# Shaping a nanobody against a tetratricopeptide repeat protein

A methionine opens the target's chain, and several nanobody side chains gather around it. The target is a tetratricopeptide repeat protein from Pseudomonadota, or possibly one domain of it. All structures and binding effects here are computed and would need experimental confirmation.

Target: MRQVLEKLLQDGKDDALLRFTLGSICLQEADLETALAHVERAIAFDPDYSAAWKLRGAILHKLARFEEAIQVWREGRAVAERKGDLQAAKEIGVFLKRLERQCIAANRND

Starting nanobody: QVQLQESGGGLVQAGGSLRLSCAASGSISSSAIWGWYRQAPGKQREFVAISIGTFTDTAGSVKGRFTISRDNAKNTVYLQMNSLEPEDTAVYYCNVFTRGGAYWGQGTQVTVSA

Here is the predicted structure of the unmutated complex.
């Protein structure tokens, strides 16, 4: 699927869903920097794209860029709440709380 | 949350045909990106087919034999498999990319006997 979507992108088919889809696939393939670039383009197309904000935080978390993941997920939760996407807001909230607890525990023990 | 359920798998002789279906539990936008993948025992999951808008494509190994189609009103994607070969034996998975996320089915077994 990735090669087909990349060809469509090269042919000028560029939108938020295509970028989000490529970001998801690149994350699955552990191509994390490419995944992040695609998801950032998805958000640039549509700043209210709750799922793209959630995915951006997940990619940053996989990159061990935890403070950035926290900031992205805080923004993503605010976006989801503002547009009434309560399920996305709850999911992001769970990830955010878990990561915040992890970072607090690491600071205390290290 | 979207759940996908594949159906239509089974045992078929070489040269035979099967039609797989994958139904979503809820409404799926016509802009969604649908795909079919397969995984044979001991192998990595491989791409089979994609549907995005009016565009479709299939992997080279199944080109001309497999056709993806969709019915947006039924929130369903299909895989028509013709001229089946023993090498097509695998678990077949559907997936969909929506604005809400990526979703995968549980898979359906296709077994092609010589």
């Amino acid at each position: 699927m990735r090669q087909v979507l990349e060809k469509l992108l090269q042919d000028g088919k560029d939108d938020a869903l295509l970028r989000f889809t490529l970001g998801s696939i690149c994350l699955q393939e552990a191509d994390l920097e490419t995944a992040l670039a695609h998801v950032e383009r998805a958000i640039a197309f549509d700043p209210d794209y709750s799922a793209a904000w959630k995915l951006r935080g997940a990619i940053l978390h996989k990159l061990a860029r935890f403070e950035e993941a926290i900031q992205v997920w805080r923004e993503g939760r605010a976006v989801a709440e503002r547009k009434g996407d309560l399920q996305a807001a709850k999911e992001i909230g769970v990830f955010l709380k878990r990561l915040e607890r992890q970072c607090i525990a690491a600071n205390r023990n290290d | 949350q979207v759940q996908l359920q594949e159906s239509g798998g089974g045992l078929v002789q070489a040269g035979g045909s099967l039609r797989l279906s994958c139904a979503a539990s809820g409404s799926i936008s016509s802009s969604a990106i649908w795909g079919w993948y397969r995984q044979a025992p001991g192998k990595q999951r491989e791409f089979v087919a994609i549907s995005i808008g009016t565009f479709t494509d299939t992997a080279g190994s199944v080109k001309g034999r497999f056709t993806i189609s969709r019915d947006n009103a039924k929130n369903t994607v299909y895989l028509q498999m013709n001229s089946l070969e023993p090498e097509d034996t695998a678990v077949y998975y559907c997936n969909v990319f929506t604005r809400g996320g990526a979703y995968w089915g549980q898979g359906t077994q296709v077994t092609v006997s010589a």

Numbering runs sequentially along each chain, without an antibody scheme. Each round alters the template, the best design so far, and is compared with it. Replaced residues belong to the binder, and their contact partners to the target.

## Thr98Leu

Problem: Thr98 in CDR3 grazes the target's Leu17, Phe20 and Tyr49. How does Thr98Leu affect complex formation?

Solution: Complex formation is predicted to be strongly disfavoured. No reliable pose emerges, so the template stays. Leucine may fit poorly despite the hydrophobic surroundings.

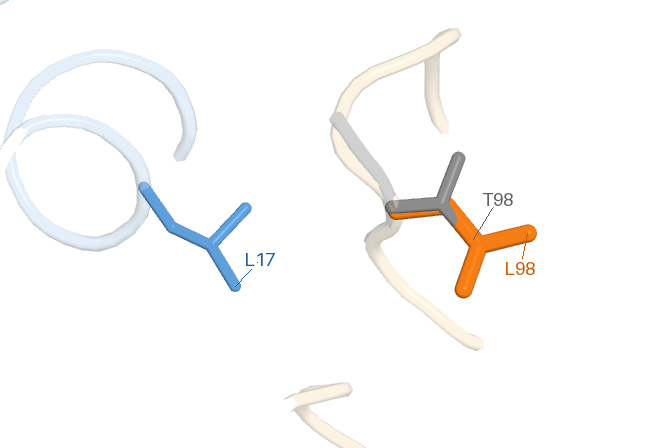
Thr98Leu near Leu17, with the old side chain gray, the new one orange and target residues blue. Here and below, any dashes link polar atoms that lie close in one sampled model; the discussion ignores those that don't recur across predictions.

## Phe55Asp + Gly101Arg

Problem: Phe55 in CDR2 rests on Val4 and Leu8, while Gly101 in CDR3 skims Phe20 and Ala51. Does Phe55Asp + Gly101Arg compromise recognition?

Solution: Yes, predicted recognition suffers badly, with no dependable placement. Both replacements bring charge to nonpolar surface, and either could be responsible.

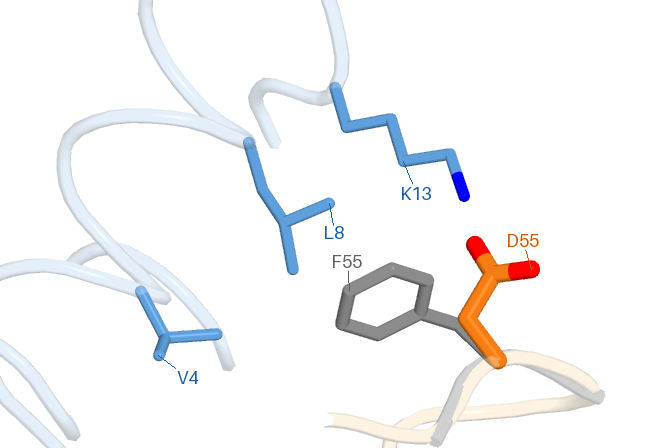
Phe55Asp, laid onto the earlier pose, near Val4, Leu8 and Lys13.

## Gly100Arg

Problem: Consider Gly100Arg, at a CDR3 glycine that brushes Ala51. Does predicted binding rise, fall or hold?

Solution: It rises in the model, and this becomes the template. Arg100 forms a salt bridge with the target's Asp85, probably helping by reaching a charge that glycine cannot.

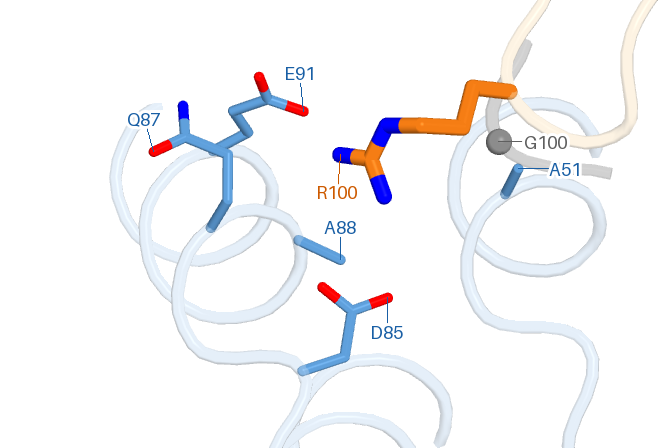
Gly100Arg near Ala51, Asp85 and Glu91.

## Phe97Leu

Problem: Phe97 in CDR3 lies against Met1, Thr21 and Ile25. Predict the effect of Phe97Leu on complex formation.

Solution: It is predicted to be heavily disfavoured, and the pose becomes uncertain. Leucine is hydrophobic too, so the ring's size and flat shape probably matter.

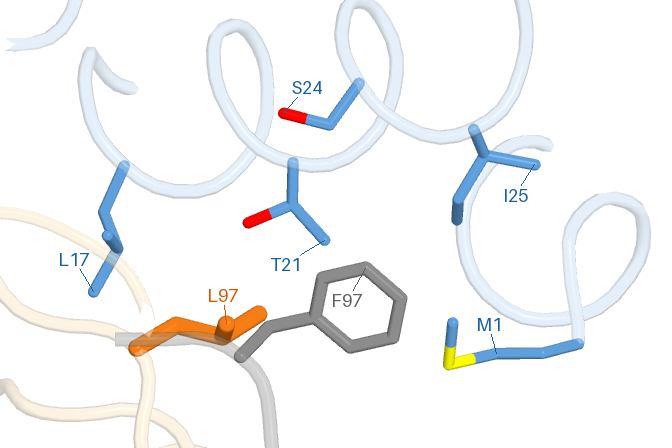
Phe97Leu near Met1, Thr21 and Ile25.

## Gly35Tyr + Arg99Val

Problem: Gly35 in CDR1 just reaches Met1. Arg99 in CDR3 pairs with Asp46 and meets Tyr49 through packing and a backbone hydrogen bond, though the like-charged Lys83 is close. Does Gly35Tyr + Arg99Val compromise recognition?

Solution: Yes, severely in the prediction, which yields no trustworthy pose. Valine cannot keep the salt bridge and tyrosine may crowd Met1, but their effects are inseparable here.

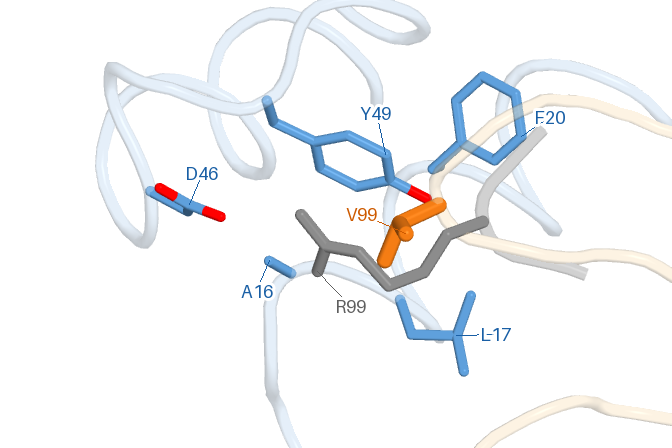
Arg99Val near Asp46 and Tyr49.

## Ser31Glu + Gly53Asp

Problem: Ser31 in CDR1 grazes Leu17, and Gly53 in CDR2 has no lasting partner. Does Ser31Glu + Gly53Asp raise, lower or preserve predicted binding?

Solution: It raises predicted binding, and both replacements enter the template. Glu31 leans on Leu17, Asp53 forms a salt bridge with Lys13, and the binder's Phe97 picks up Ser24. Charge pairing plausibly contributes, though this round cannot divide the credit.

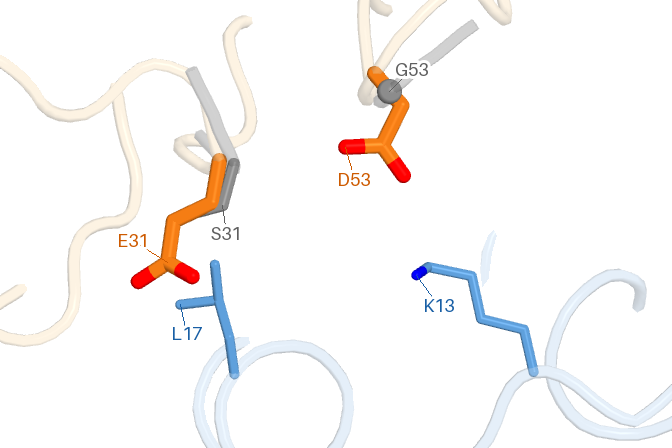
Ser31Glu + Gly53Asp near Lys13 and Leu17.

## Arg99Gly

Problem: Arg99 pairs with Asp46 and rests against Tyr49. What does Arg99Gly do to complex formation?

Solution: It is computed to be much less favourable. Gly99 offers only a backbone hydrogen bond to Tyr49, while Glu31 loses Leu17 and Phe97 loses Ser24. Arg100's bridge to Asp85, which had faded in the template, returns without compensating. Arg99's charge and long side chain appear important.

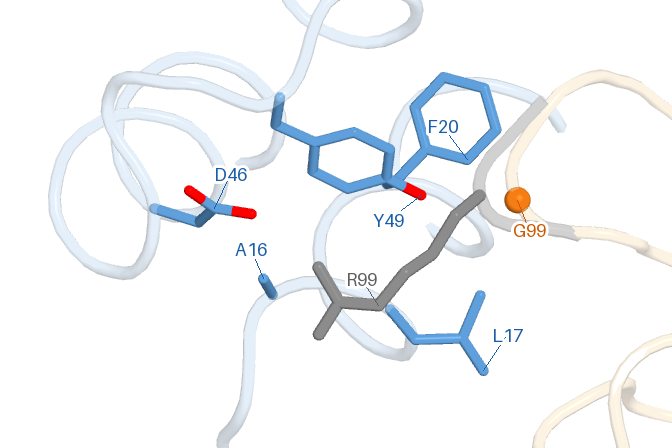
Arg99Gly near Asp46 and Tyr49.

## Ile52Val + Thr98Leu

Problem: Ile52 in CDR2 sits against Leu8 and Lys13, and Thr98 skims Leu17, Phe20 and Tyr49. Does Ile52Val + Thr98Leu compromise recognition?

Solution: Yes, modelled recognition drops sharply. Both positions keep their partners, and Phe97 lets go of Ser24. These contacts explain little, and valine's share is unknown.

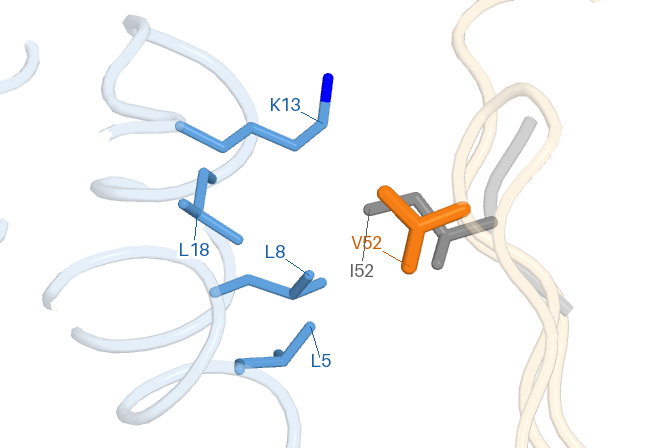
Ile52Val near Leu8 and Lys13.

## Glu31Ser + Thr58Glu

Problem: Consider Glu31Ser + Thr58Glu. Glu31 leans on Leu17, while Thr58 in CDR2 has no steady contact. Which way, if any, does predicted binding move?

Solution: It is roughly preserved in the model, and the template stays. Ser31 only brushes Leu17, and Glu58 finds no partner. Unless the replacements offset each other, Asp53 probably supplied most of the earlier gain from Ser31Glu + Gly53Asp.

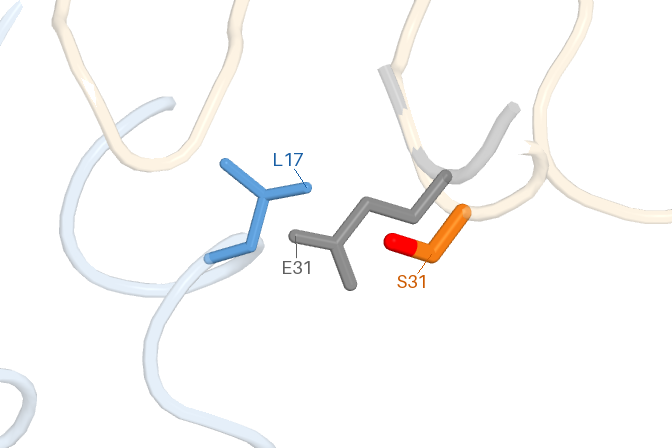
Glu31Ser near Leu17.

## Thr98Leu with Arg100, Glu31 and Asp53 present

Problem: Thr98 still lightly touches Leu17, Phe20 and Tyr49. Predict how Thr98Leu alone affects complex formation on this template.

Solution: Complex formation is predicted to be disfavoured. Leu98 makes the same faint contacts, and Phe97 loses Ser24. Threonine may help shape CDR3, but the contacts do not establish this.

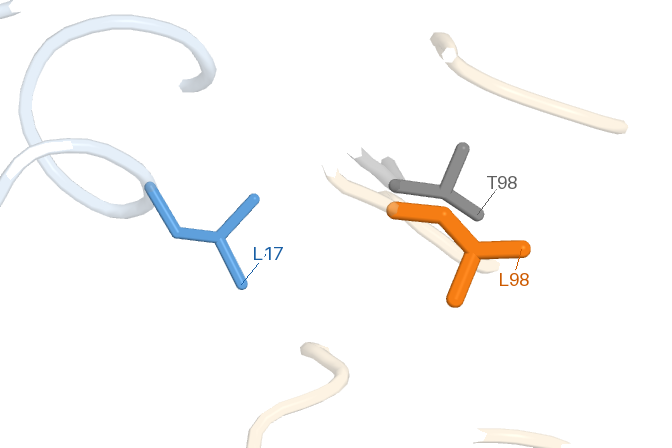
Thr98Leu near Leu17.

## Ile33Leu + Asn95Phe

Problem: Ile33 in CDR1 covers Leu17 and Thr21, and Asn95 at the base of CDR3 grazes Met1. Does Ile33Leu + Asn95Phe compromise recognition?

Solution: Yes, predicted recognition is far poorer, without a convincing pose. Altered branching at 33 or extra bulk at 95 could spoil the fit.

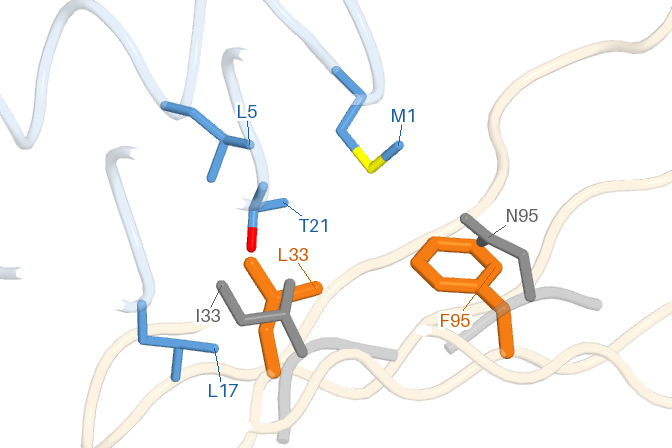
Ile33Leu + Asn95Phe near Met1, Leu17 and Thr21.

## Gly35Leu

Problem: Consider Gly35Leu, where glycine scarcely meets Met1. Does it raise, lower or preserve predicted binding?

Solution: Predicted binding is about unchanged, so Gly35 stays. Leu35 packs against Met1, Ile33 gains Leu18 and Phe97 gains Phe20. However, Ile50 loses Met1 and Val4, and Phe97 loses Met1. The added bulk seems merely to redistribute packing.

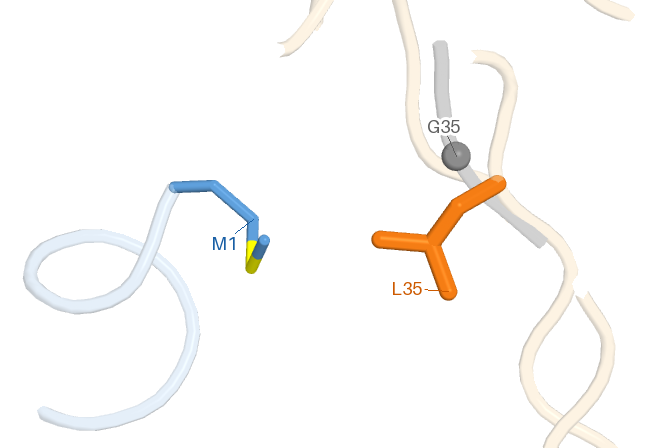
Gly35Leu near Met1.

## Phe97Asn + Gly101Tyr

Problem: Phe97 contacts Met1, Thr21, Ser24 and Ile25, while Gly101 skims Phe20 and Ala51. How does Phe97Asn + Gly101Tyr affect complex formation?

Solution: It is expected to be strongly disfavoured, with no reliable pose. Losing the ring is a likely cause, as with Phe97Leu, though tyrosine may also be too large.

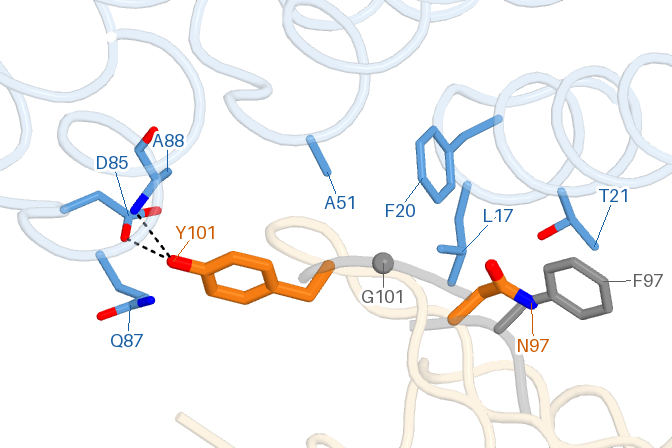
Phe97Asn + Gly101Tyr near Phe20, Thr21 and Ala51.

## Asp53Gln + Thr98Leu

Problem: Asp53 pairs with Lys13, and Thr98 brushes Leu17, Phe20 and Tyr49. Does Asp53Gln + Thr98Leu compromise recognition?

Solution: Yes, computed recognition falls steeply. Gln53 trades the salt bridge for a hydrogen bond to Lys13, and Leu98 stays in faint contact. Glu31 loses Leu17 and Phe97 loses Ser24. The drop exceeds that of Thr98Leu alone on this template, suggesting that the negative charge matters.

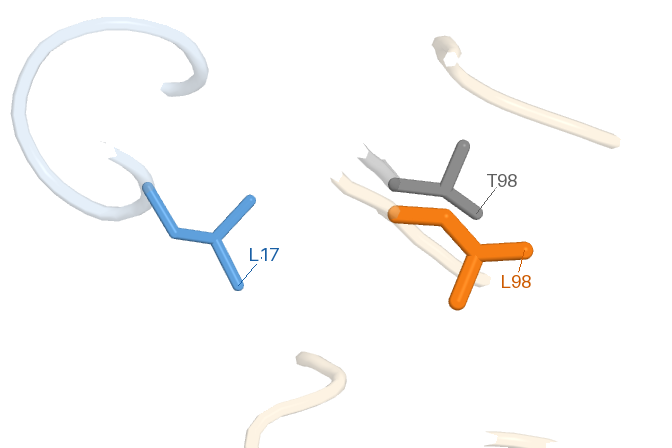
Thr98Leu near Leu17.

## Gly101Ala + Ala102Glu

Problem: Consider Gly101Ala + Ala102Glu in CDR3. Gly101 grazes Phe20 and Ala51, and Ala102 grazes Phe20 and Ser24. Does predicted binding rise, fall or hold?

Solution: It rises in the prediction, and both replacements join the template. Ala101 brushes only Phe20, and Glu102 hydrogen-bonds to Gln28. Ile33 gains Met1 and Arg100 regains Asp85, while Phe97 loses Ser24, so that contact seems dispensable. The new hydrogen bond or a stiffer loop could explain the gain.

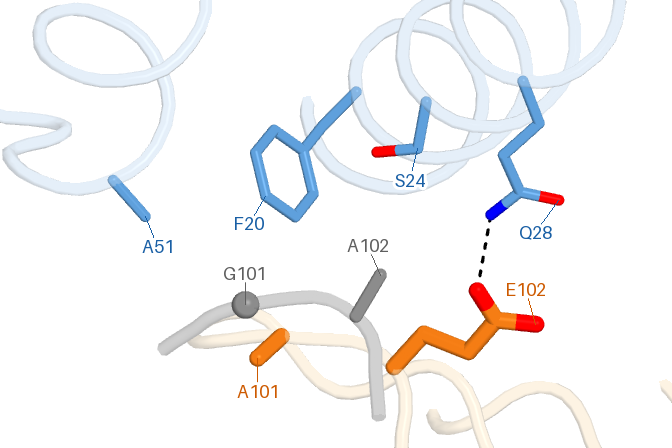
Gly101Ala + Ala102Glu near Phe20, Ser24, Gln28 and Ala51.

## Ile50Phe + Asn95Phe

Problem: Ile50 in CDR2 nestles against Met1, Val4 and Leu5, and Asn95 just reaches Met1. Predict the effect of Ile50Phe + Asn95Phe on complex formation.

Solution: It is predicted to be greatly disfavoured, and no dependable pose remains. The rings may overfill the space around Met1, but neither is tested alone.

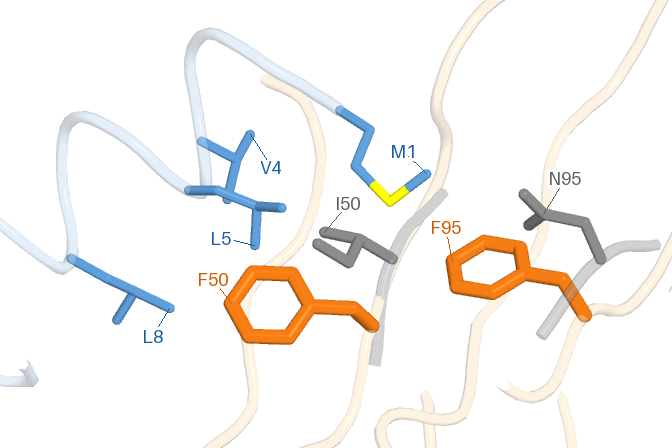
Ile50Phe + Asn95Phe near Met1, Val4, Leu5 and Leu8.

## What this target wants

The best design carries Ser31Glu + Gly53Asp + Gly100Arg + Gly101Ala + Ala102Glu. It is predicted to bind far better than the starting nanobody, with a confidently modelled interface.

Final nanobody: QVQLQESGGGLVQAGGSLRLSCAASGSISSEAIWGWYRQAPGKQREFVAISIDTFTDTAGSVKGRFTISRDNAKNTVYLQMNSLEPEDTAVYYCNVFTRRAEYWGQGTQVTVSA

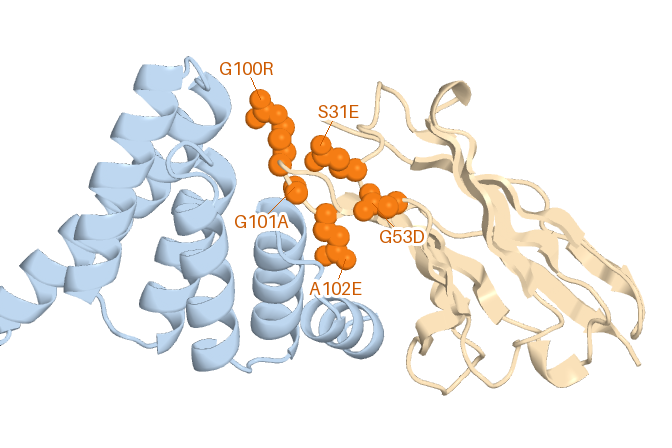
The final complex, with the target pale blue, the binder pale orange and side chains that differ from the start as orange spheres.

The predictions favour a closely fitted hydrophobic centre. The binder's Ile33, Ile50, Phe97 and framework residues Tyr37 and Phe47 surround the target's Met1. Phe97 also covers Thr21 and Ile25 and appears to need its ring, while Ile52 and Phe55 cover Leu8.

Around this centre, they favour complementary polar side chains: the binder's Arg99 for Asp46 and Tyr49, Arg100 for Asp85, Asp53 for Lys13, and Glu102 for Gln28. Binder positions 31 and 58 appear tolerant.

They argue against replacing Phe97, stripping Arg99 or putting leucine at 98. Large side chains at 95 or 101 and additional rings near Met1 also look unfavourable, although these appear only alongside other replacements.